User: The end of this target's chain mixes greasy side chains, charged ones and backbone groups available for hydrogen bonding. How does a nanobody satisfy all three? The target is a polymerase nucleotidyl transferase domain-containing protein from the Bacteroidota/Chlorobiota group.

Target: MNSKEKHIIALIKSKIQGKNPEADIILFGSHARGNANNDSDWDILILLKSSDVSRKLEQEYRHELFDVELETGEPISTFVFSKTDWETNHSVTPLYYNISREGIRI

Starting nanobody: EVQLVESGGGLVQAGGFLRLSCELRGSTVSRYIMAWFRQAPGKEREFVAGMLRNGGTVEFVKGRFTISRDNAKSTVYLQMSSLKPEDTAIYFCARHDDKYIISLTADGYYWGRGTQVTVSS

Here is the predicted structure of the unmutated complex.
């Protein structure tokens, strides 16, 4: 990873951990694989200890990372689930499979 | 018992090269997420490079440090080039029982004893 990529990761981590120190933050997609192009989003999965993740709570996390988009000019796609729901109800999905092959916990 | 044995550290001039080795005893390196971290005096351990079970890599010192492995020798390497005084640290080999993803944080790793790398100006 270059200095710009490390800076973006640090900003994402700082924003999310400032809101919730227990959140798991996982980078996936082309930036995790090292084959991103100019149009590639930063794909970020946030896993929360909460048993329920409402649409409102999801939007709060998405807004935190939108500030990083504004600061860096880099588009960010944000995905938010409870950790329990992710492991129980999403473990057979293509998304789960892709993250399990390429994910980077930041 | 699974053990991590690092070697290859030492004193080197700025601009120099080193190759660190980490032998995994009691299992094979391809069964684990393998990583190198470093710790300078008074600082926290920081991620340097990691390797997925499938051979994919994450390298934080791009262009200077490269992670590789030799499955037959059950060994992971860190090839270090263009060394700078700020690279001076104890370098730790680590494994993670997570089957699928690299962690940039120190939590959840099993550690070797570390090997000292000192880069003089």
């Amino acid at each position: 990873m270059n200095s710009k990529e490390k800076h973006i990761i640090a900003l994402i981590k700082s924003k999310i951990q400032g809101k919730n120190p227990e959140a798991d933050i996982i980078l996936f997609g082309s930036h995790a694989r090292g084959n991103a192009n100019n149009d590639s989003d930063w794909d970020i999965l946030i896993l929360l200890k909460s048993s329920d993740v409402s649409r409102k709570l999801e939007q709060e996390y998405r807004h935190e990372l939108f500030d990083v988009e504004l600061e860096t000019g880099e588009p960010i796609s944000t995905f938010v689930f409870s950790k329990t729901d992710w492991e129980t109800n999403h473990s057979v999905t293509p998304l789960y499979y892709n993250i399990s092959r390429e994910g980077i916990r930041i | 018992e699974v053990q991590l044995v690092e070697s290859g550290g030492g004193l080197v001039q700025a601009g120099g090269f080193l190759r660190l080795s980490c032998e995994l005893r009691g299992s094979t390196v391809s069964r684990y997420i393998m990583a190198w971290f470093r710790q300078a005096p008074g600082k926290e351990r920081e991620f340097v490079a990691g390797m997925l079970r499938n051979g994919g890599t994450v390298e934080f010192v791009k262009g200077r440090f490269t992670i590789s492995r030799d499955n037959a020798k059950s060994t992971v390497y860190l090839q270090m080039s263009s060394l700078k005084p700020e690279d001076t640290a104890i370098y730790f080999c680590a494994r993670h029982d997570d089957k699928y993803i690299i962690s940039l944080t120190a939590d959840g790793y099993y550690w070797g004893r570390g090997t000292q790398v000192t880069v003089s100006s």

Reply: Every structure and effect on binding here is computed, not measured. Numbering runs sequentially along each chain, not by an antibody scheme, and residues are the binder's unless marked as the target's. Each variant is compared with the reference, the best design so far.

User: Could I101W with L104V, both in CDR3, cost the binder some grip?

Reply: No, the predicted grip stays about the same, so the reference stands. W101 keeps isoleucine's partners, target I26, G103 and R105, and adds target L47 and I99. V104 preserves leucine's packing and backbone bond. The pose shifts, gaining a salt bridge to target K6 but losing a backbone bond to target M1, so gains and losses may cancel.

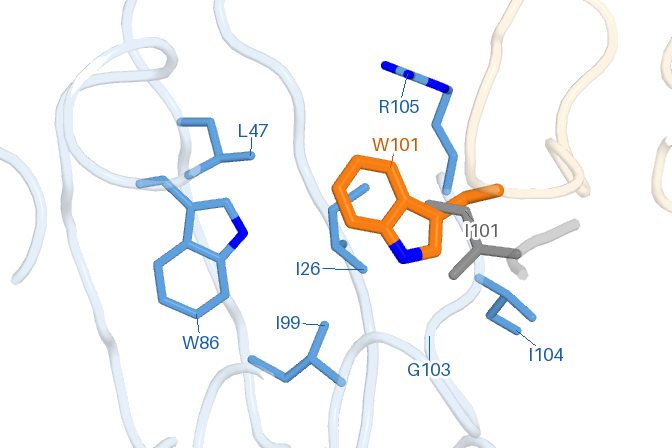
I101W near target I26, L47 and I99, with the old side chain gray, the new one orange and target residues blue. These views use one predicted model apiece and draw its polar contacts as dashes; a bond that most other predictions lack is treated as absent in the text.

User: True or false: I102W in CDR3 would favor binding.

Reply: False; it is predicted to disfavor binding. I102 pairs its backbone with that of target R105, whereas the variant has no reliable placement. The bulky indole may obstruct that close approach.

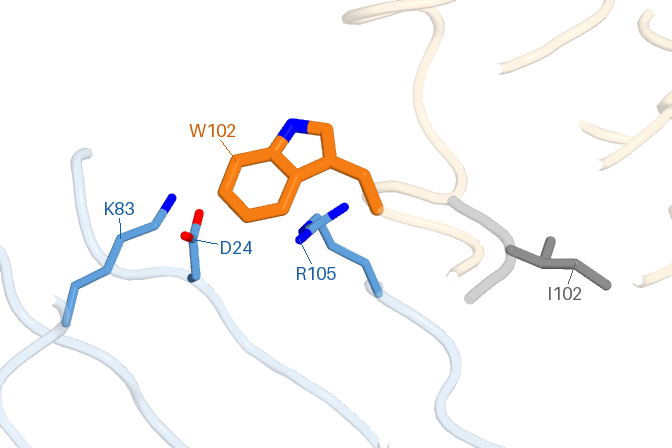
I102W, overlaid on the reference pose, near target D24, K83 and R105.

User: Would R53P in CDR2 with D97L in CDR3 make binding worse or better?

Reply: Worse, by prediction, with no dependable pose. Neither original residue steadily touches the target, so contacts do not explain it.

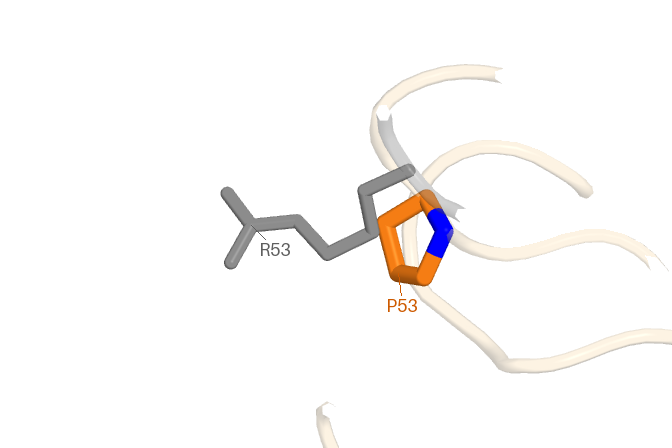
R53P, with no target residue close enough to draw.

User: Could T105I in CDR3 loosen the grip?

Reply: No, the modelled grip is about as before. T105 only grazes the target, while isoleucine rests against target R105. That arginine loses its contacts with D98 and I101, however, suggesting an even trade. The change is not kept.

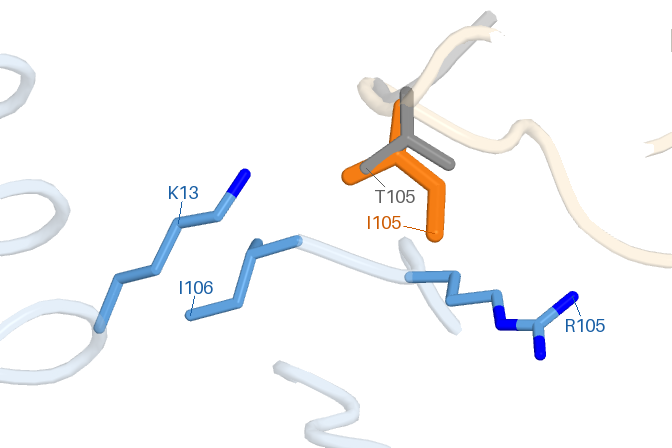
T105I beside target K13, R105 and I106.

User: True or false: D98L in CDR3 would help binding.

Reply: False; predicted binding weakens. D98 forms a salt bridge with target R105, which leucine cannot do, and the pose becomes uncertain. The charge pair probably helps anchor the loop.

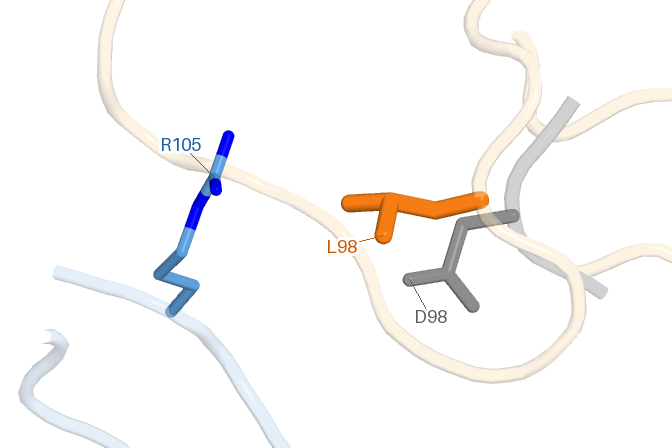
D98L beside target R105.

User: Hypothetically, is G55T in CDR2 with S103L in CDR3 worse or better?

Reply: Worse, as computed, with no settled placement. G55 has no steady contact and S103 only brushes target R105. Lost glycine flexibility or crowding by leucine could be responsible.

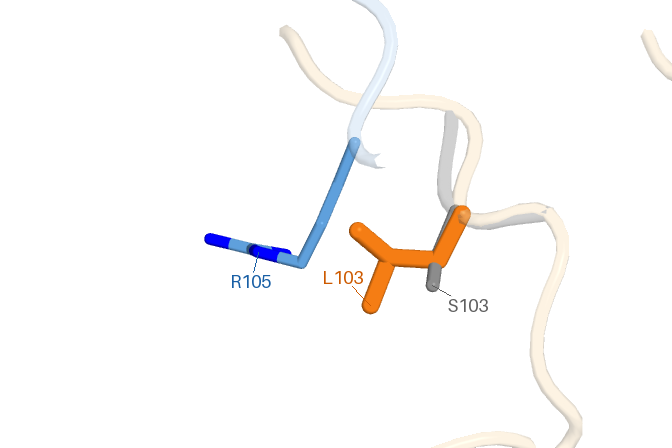
S103L, overlaid on the reference pose, beside target R105.

User: Could E59L in CDR2 cost some grip?

Reply: No, the predicted grip tightens, and this variant becomes the reference. Leucine keeps glutamate's backbone hydrogen bond with target M1, while I102 gains packing against target I104. The new side chain adds no contact itself, so the benefit may be indirect.

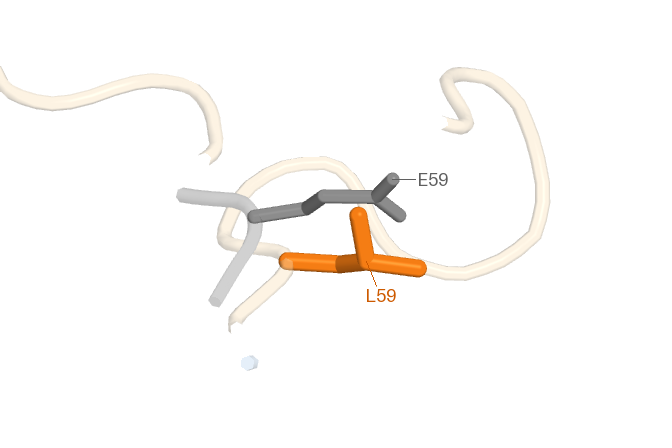
E59L, with no target residue near enough to show.

User: True or false: Y100K with L104Y, both in CDR3, would favor binding.

Reply: False; predicted binding is far worse, with no trustworthy pose. In the reference, Y100 lies against target S100, and L104 against target I104 and I106. Lysine removes an aromatic face, and tyrosine brings bulk and a hydroxyl to a greasy patch. Either could hurt.

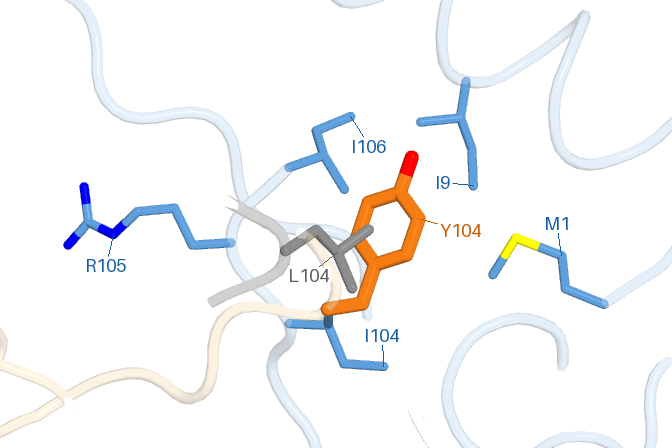
L104Y near target M1, I9, I104 and I106.

User: Would L59Q with L104F be worse or better?

Reply: Far worse in the prediction, and the binder's position is unresolved. L59 bonds to target M1 through its backbone, which glutamine could also do. L104 packs by its side chain while bonding to the backbone of target R105, so a rigid ring might disturb both, though its effect is not isolated.

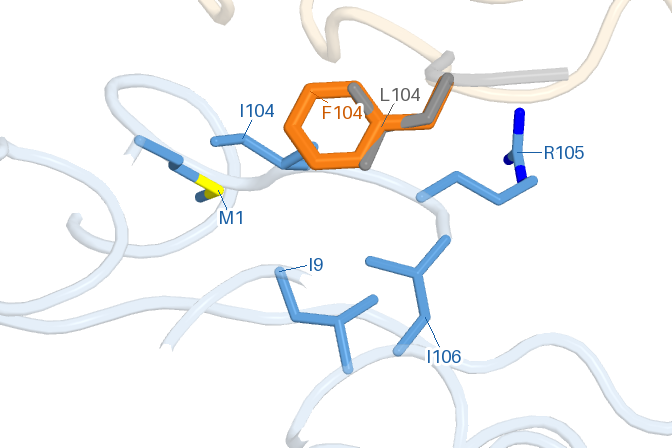
L104F among target I9, I104, R105 and I106.

User: Could I101E with T105E weaken the hold?

Reply: Yes, the predicted hold loosens greatly, leaving no clear pose. I101 sits against target G103, I104 and R105, whereas T105 hardly makes contact. Burying a charge at 101 is a plausible cost, even with an arginine nearby.

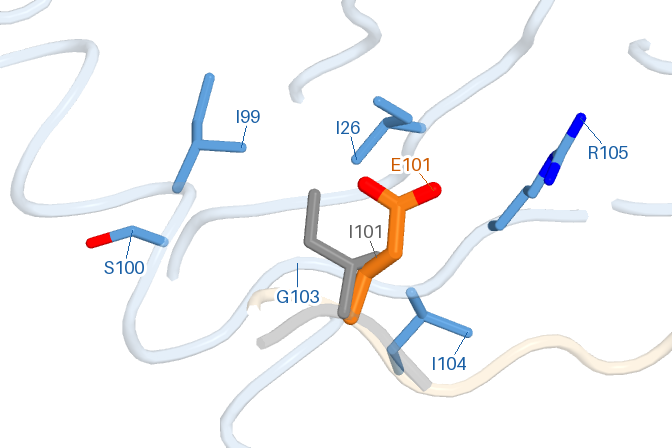
I101E near target I26, I99, G103 and R105.

User: True or false: I102L with S103T would favor binding.

Reply: True, by prediction, and both join E59L in the reference. L102 gives up isoleucine's packing on target I104, but its backbone now bonds to target G103 as well as R105. T103 packs against and hydrogen-bonds to target R105, which serine only skims. The pair seems to seat CDR3 more closely along the target's backbone.

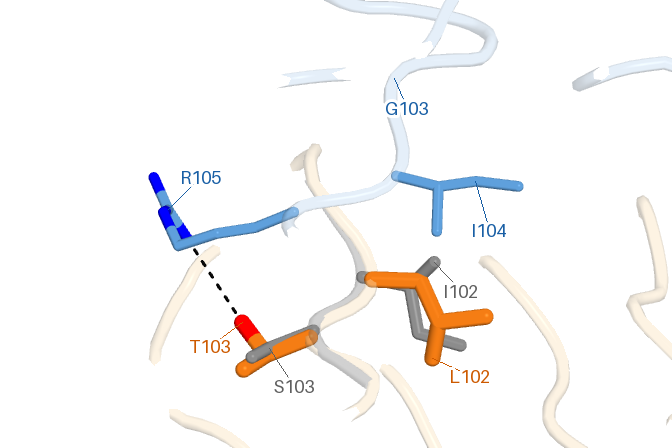
I102L and S103T alongside target G103, I104 and R105.

User: Would N54T in CDR2 with L102W make binding worse or better?

Reply: Far worse, as modelled, with no convincing placement. In the reference, N54 bonds to the backbone of target R101, and L102 to that of target G103 and R105. Tryptophan at 102 is already unfavorable alone, making it a likely cause, though N54T may contribute.

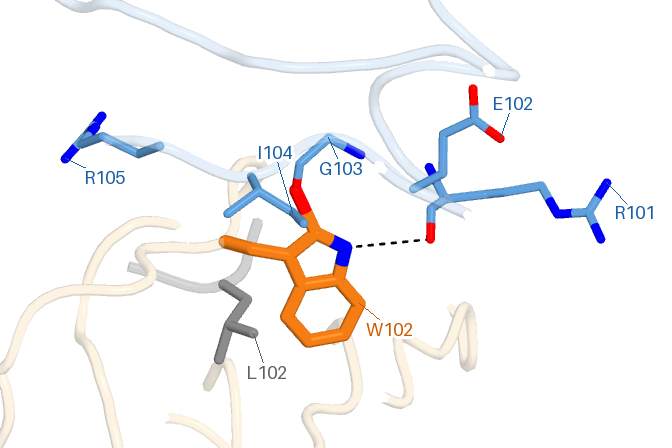
L102W near target R101, G103 and R105.

User: Could I101R with T103D cost some grip?

Reply: Yes, the computed grip loosens sharply. D103 trades threonine's hydrogen bond for a salt bridge with target R105, but D98 loses its own bridge. Arginine at 101 keeps only target G103 of isoleucine's partners, the pose shifts, and V58 leaves target I104. The new charge pair apparently cannot repay those losses.

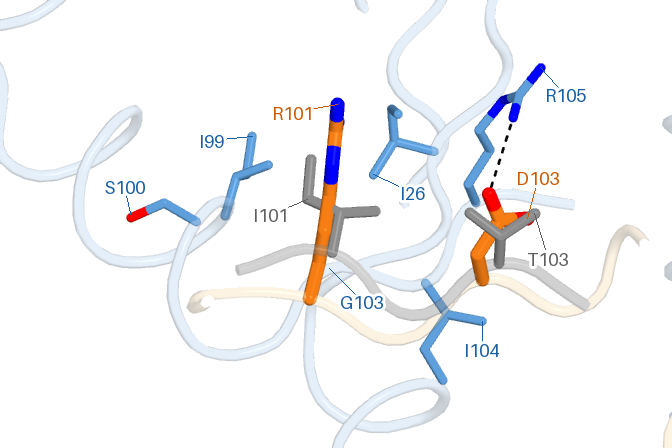
I101R and T103D near target G103, I104 and R105.

User: True or false: Y100L with T105Q would help binding.

Reply: False; binding is expected to weaken. Q105 goes beyond threonine's light touch, packing against target I106 and bonding to its backbone. But L100 loses tyrosine's contact with target S100, the D98 salt bridge and the bond from L102 to target G103 disappear, and T103 switches its bond to the backbone of target R105. The losses seem to outweigh the gain.

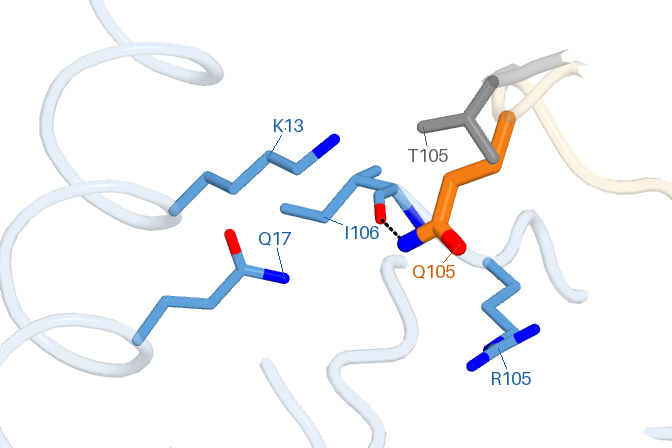
T105Q near target K13, Q17, R105 and I106.

User: Hypothetically, is L102E worse or better?

Reply: Far worse by prediction, with no reliable pose. L102 binds through its backbone, yet its side chain evidently matters. A carboxylate may be costly to strip of water so near the target.

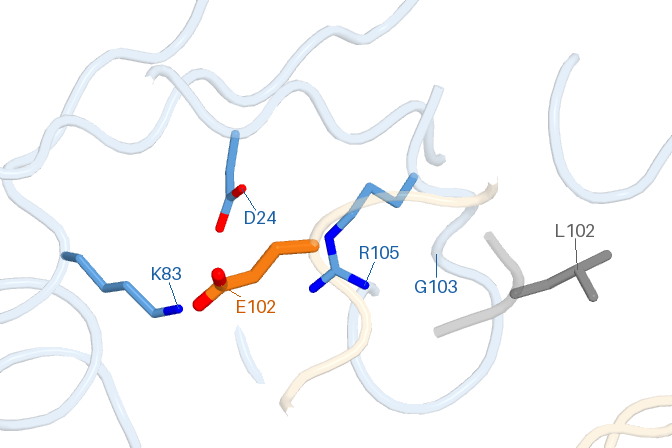
L102E, overlaid on the reference pose, near target D24, K83, G103 and R105.

User: Could R31S in CDR1 with L52R in CDR2 loosen the grip?

Reply: No, the predicted grip tightens greatly, and both changes enter the reference. L52 scarcely reaches the target, but R52 lies against target E102 and hydrogen-bonds to the backbone of target E102 and G103. I101 also gains contact with target I99. Arginine's long reach and hydrogen-bond donors suit the carbonyls at a helix end. Position 31 has no steady contact either way, so L52R is the likelier contributor, though no variant separates them.

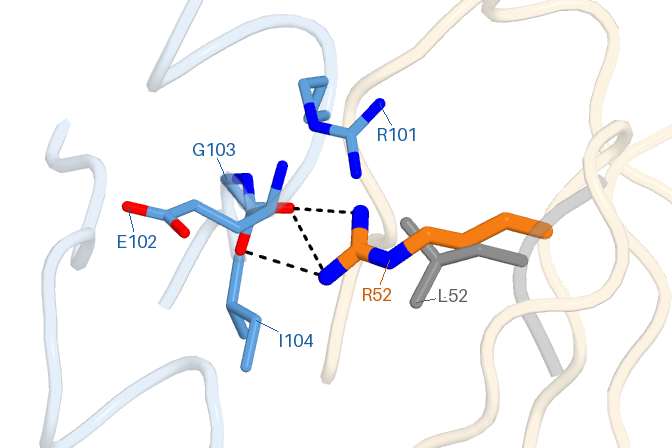
L52R beside target R101, E102 and G103.

User: True or false: R52K with L104T would favor binding.

Reply: False; predicted binding falls steeply, and no firm pose emerges. Lysine keeps the charge but lacks the forked guanidinium suited to bridging target E102 and G103. Threonine offers target I104 a smaller, more polar partner than leucine. Either loss could explain the result.

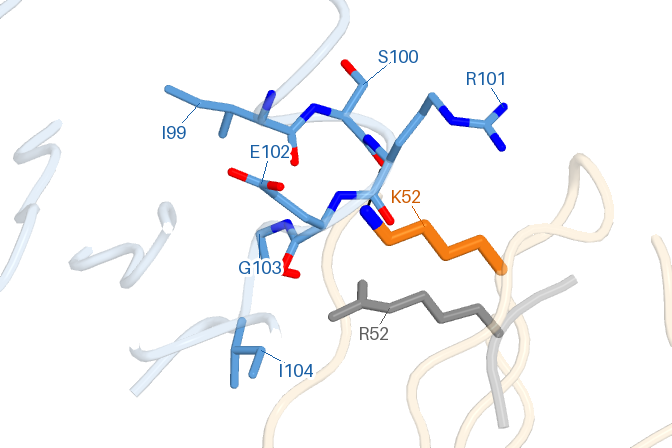
R52K near target E102, G103 and I104.

User: Which design comes out best overall?

Reply: The one carrying R31S, L52R, E59L, I102L and S103T. It is predicted to bind far better than the start, with a confidently modelled interface.

Final nanobody: EVQLVESGGGLVQAGGFLRLSCELRGSTVSSYIMAWFRQAPGKEREFVAGMRRNGGTVLFVKGRFTISRDNAKSTVYLQMSSLKPEDTAIYFCARHDDKYILTLTADGYYWGRGTQVTVSS

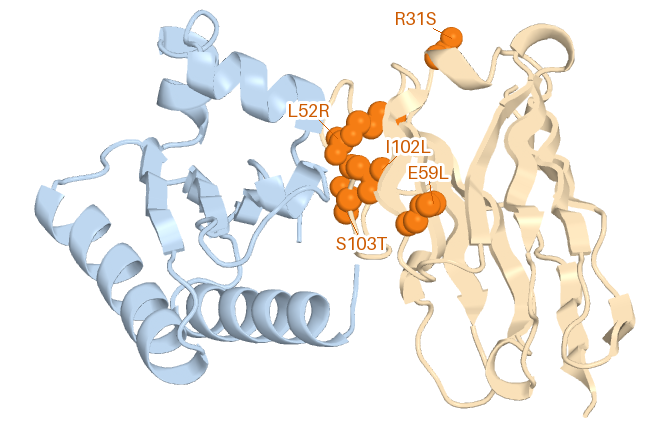
The whole final complex, with the target pale blue, the binder pale orange and side chains that differ from the start as orange spheres.

User: What does this target want from a binder?

Reply: The predictions favor a CDR3 that pairs backbone to backbone with target G103 and R105, using leucine at 102 and a modest aliphatic side chain at 104. Around that pairing, they favor hydrophobic packing at 101, tyrosine at 100, and D98 and T103 holding target R105. In CDR2, they favor arginine at 52 for the target's helix end, V58 against target I104, and leucine at 59, with framework F60 meeting target M1 and K6.

They disfavor tryptophan or glutamate at 102 and removing the charge at 98. On the weaker evidence of paired changes, they also disfavor charge at 101, aromatic or polar residues at 104, and replacing Y100 or R52. New contacts that displace existing ones tend to bring no predicted gain.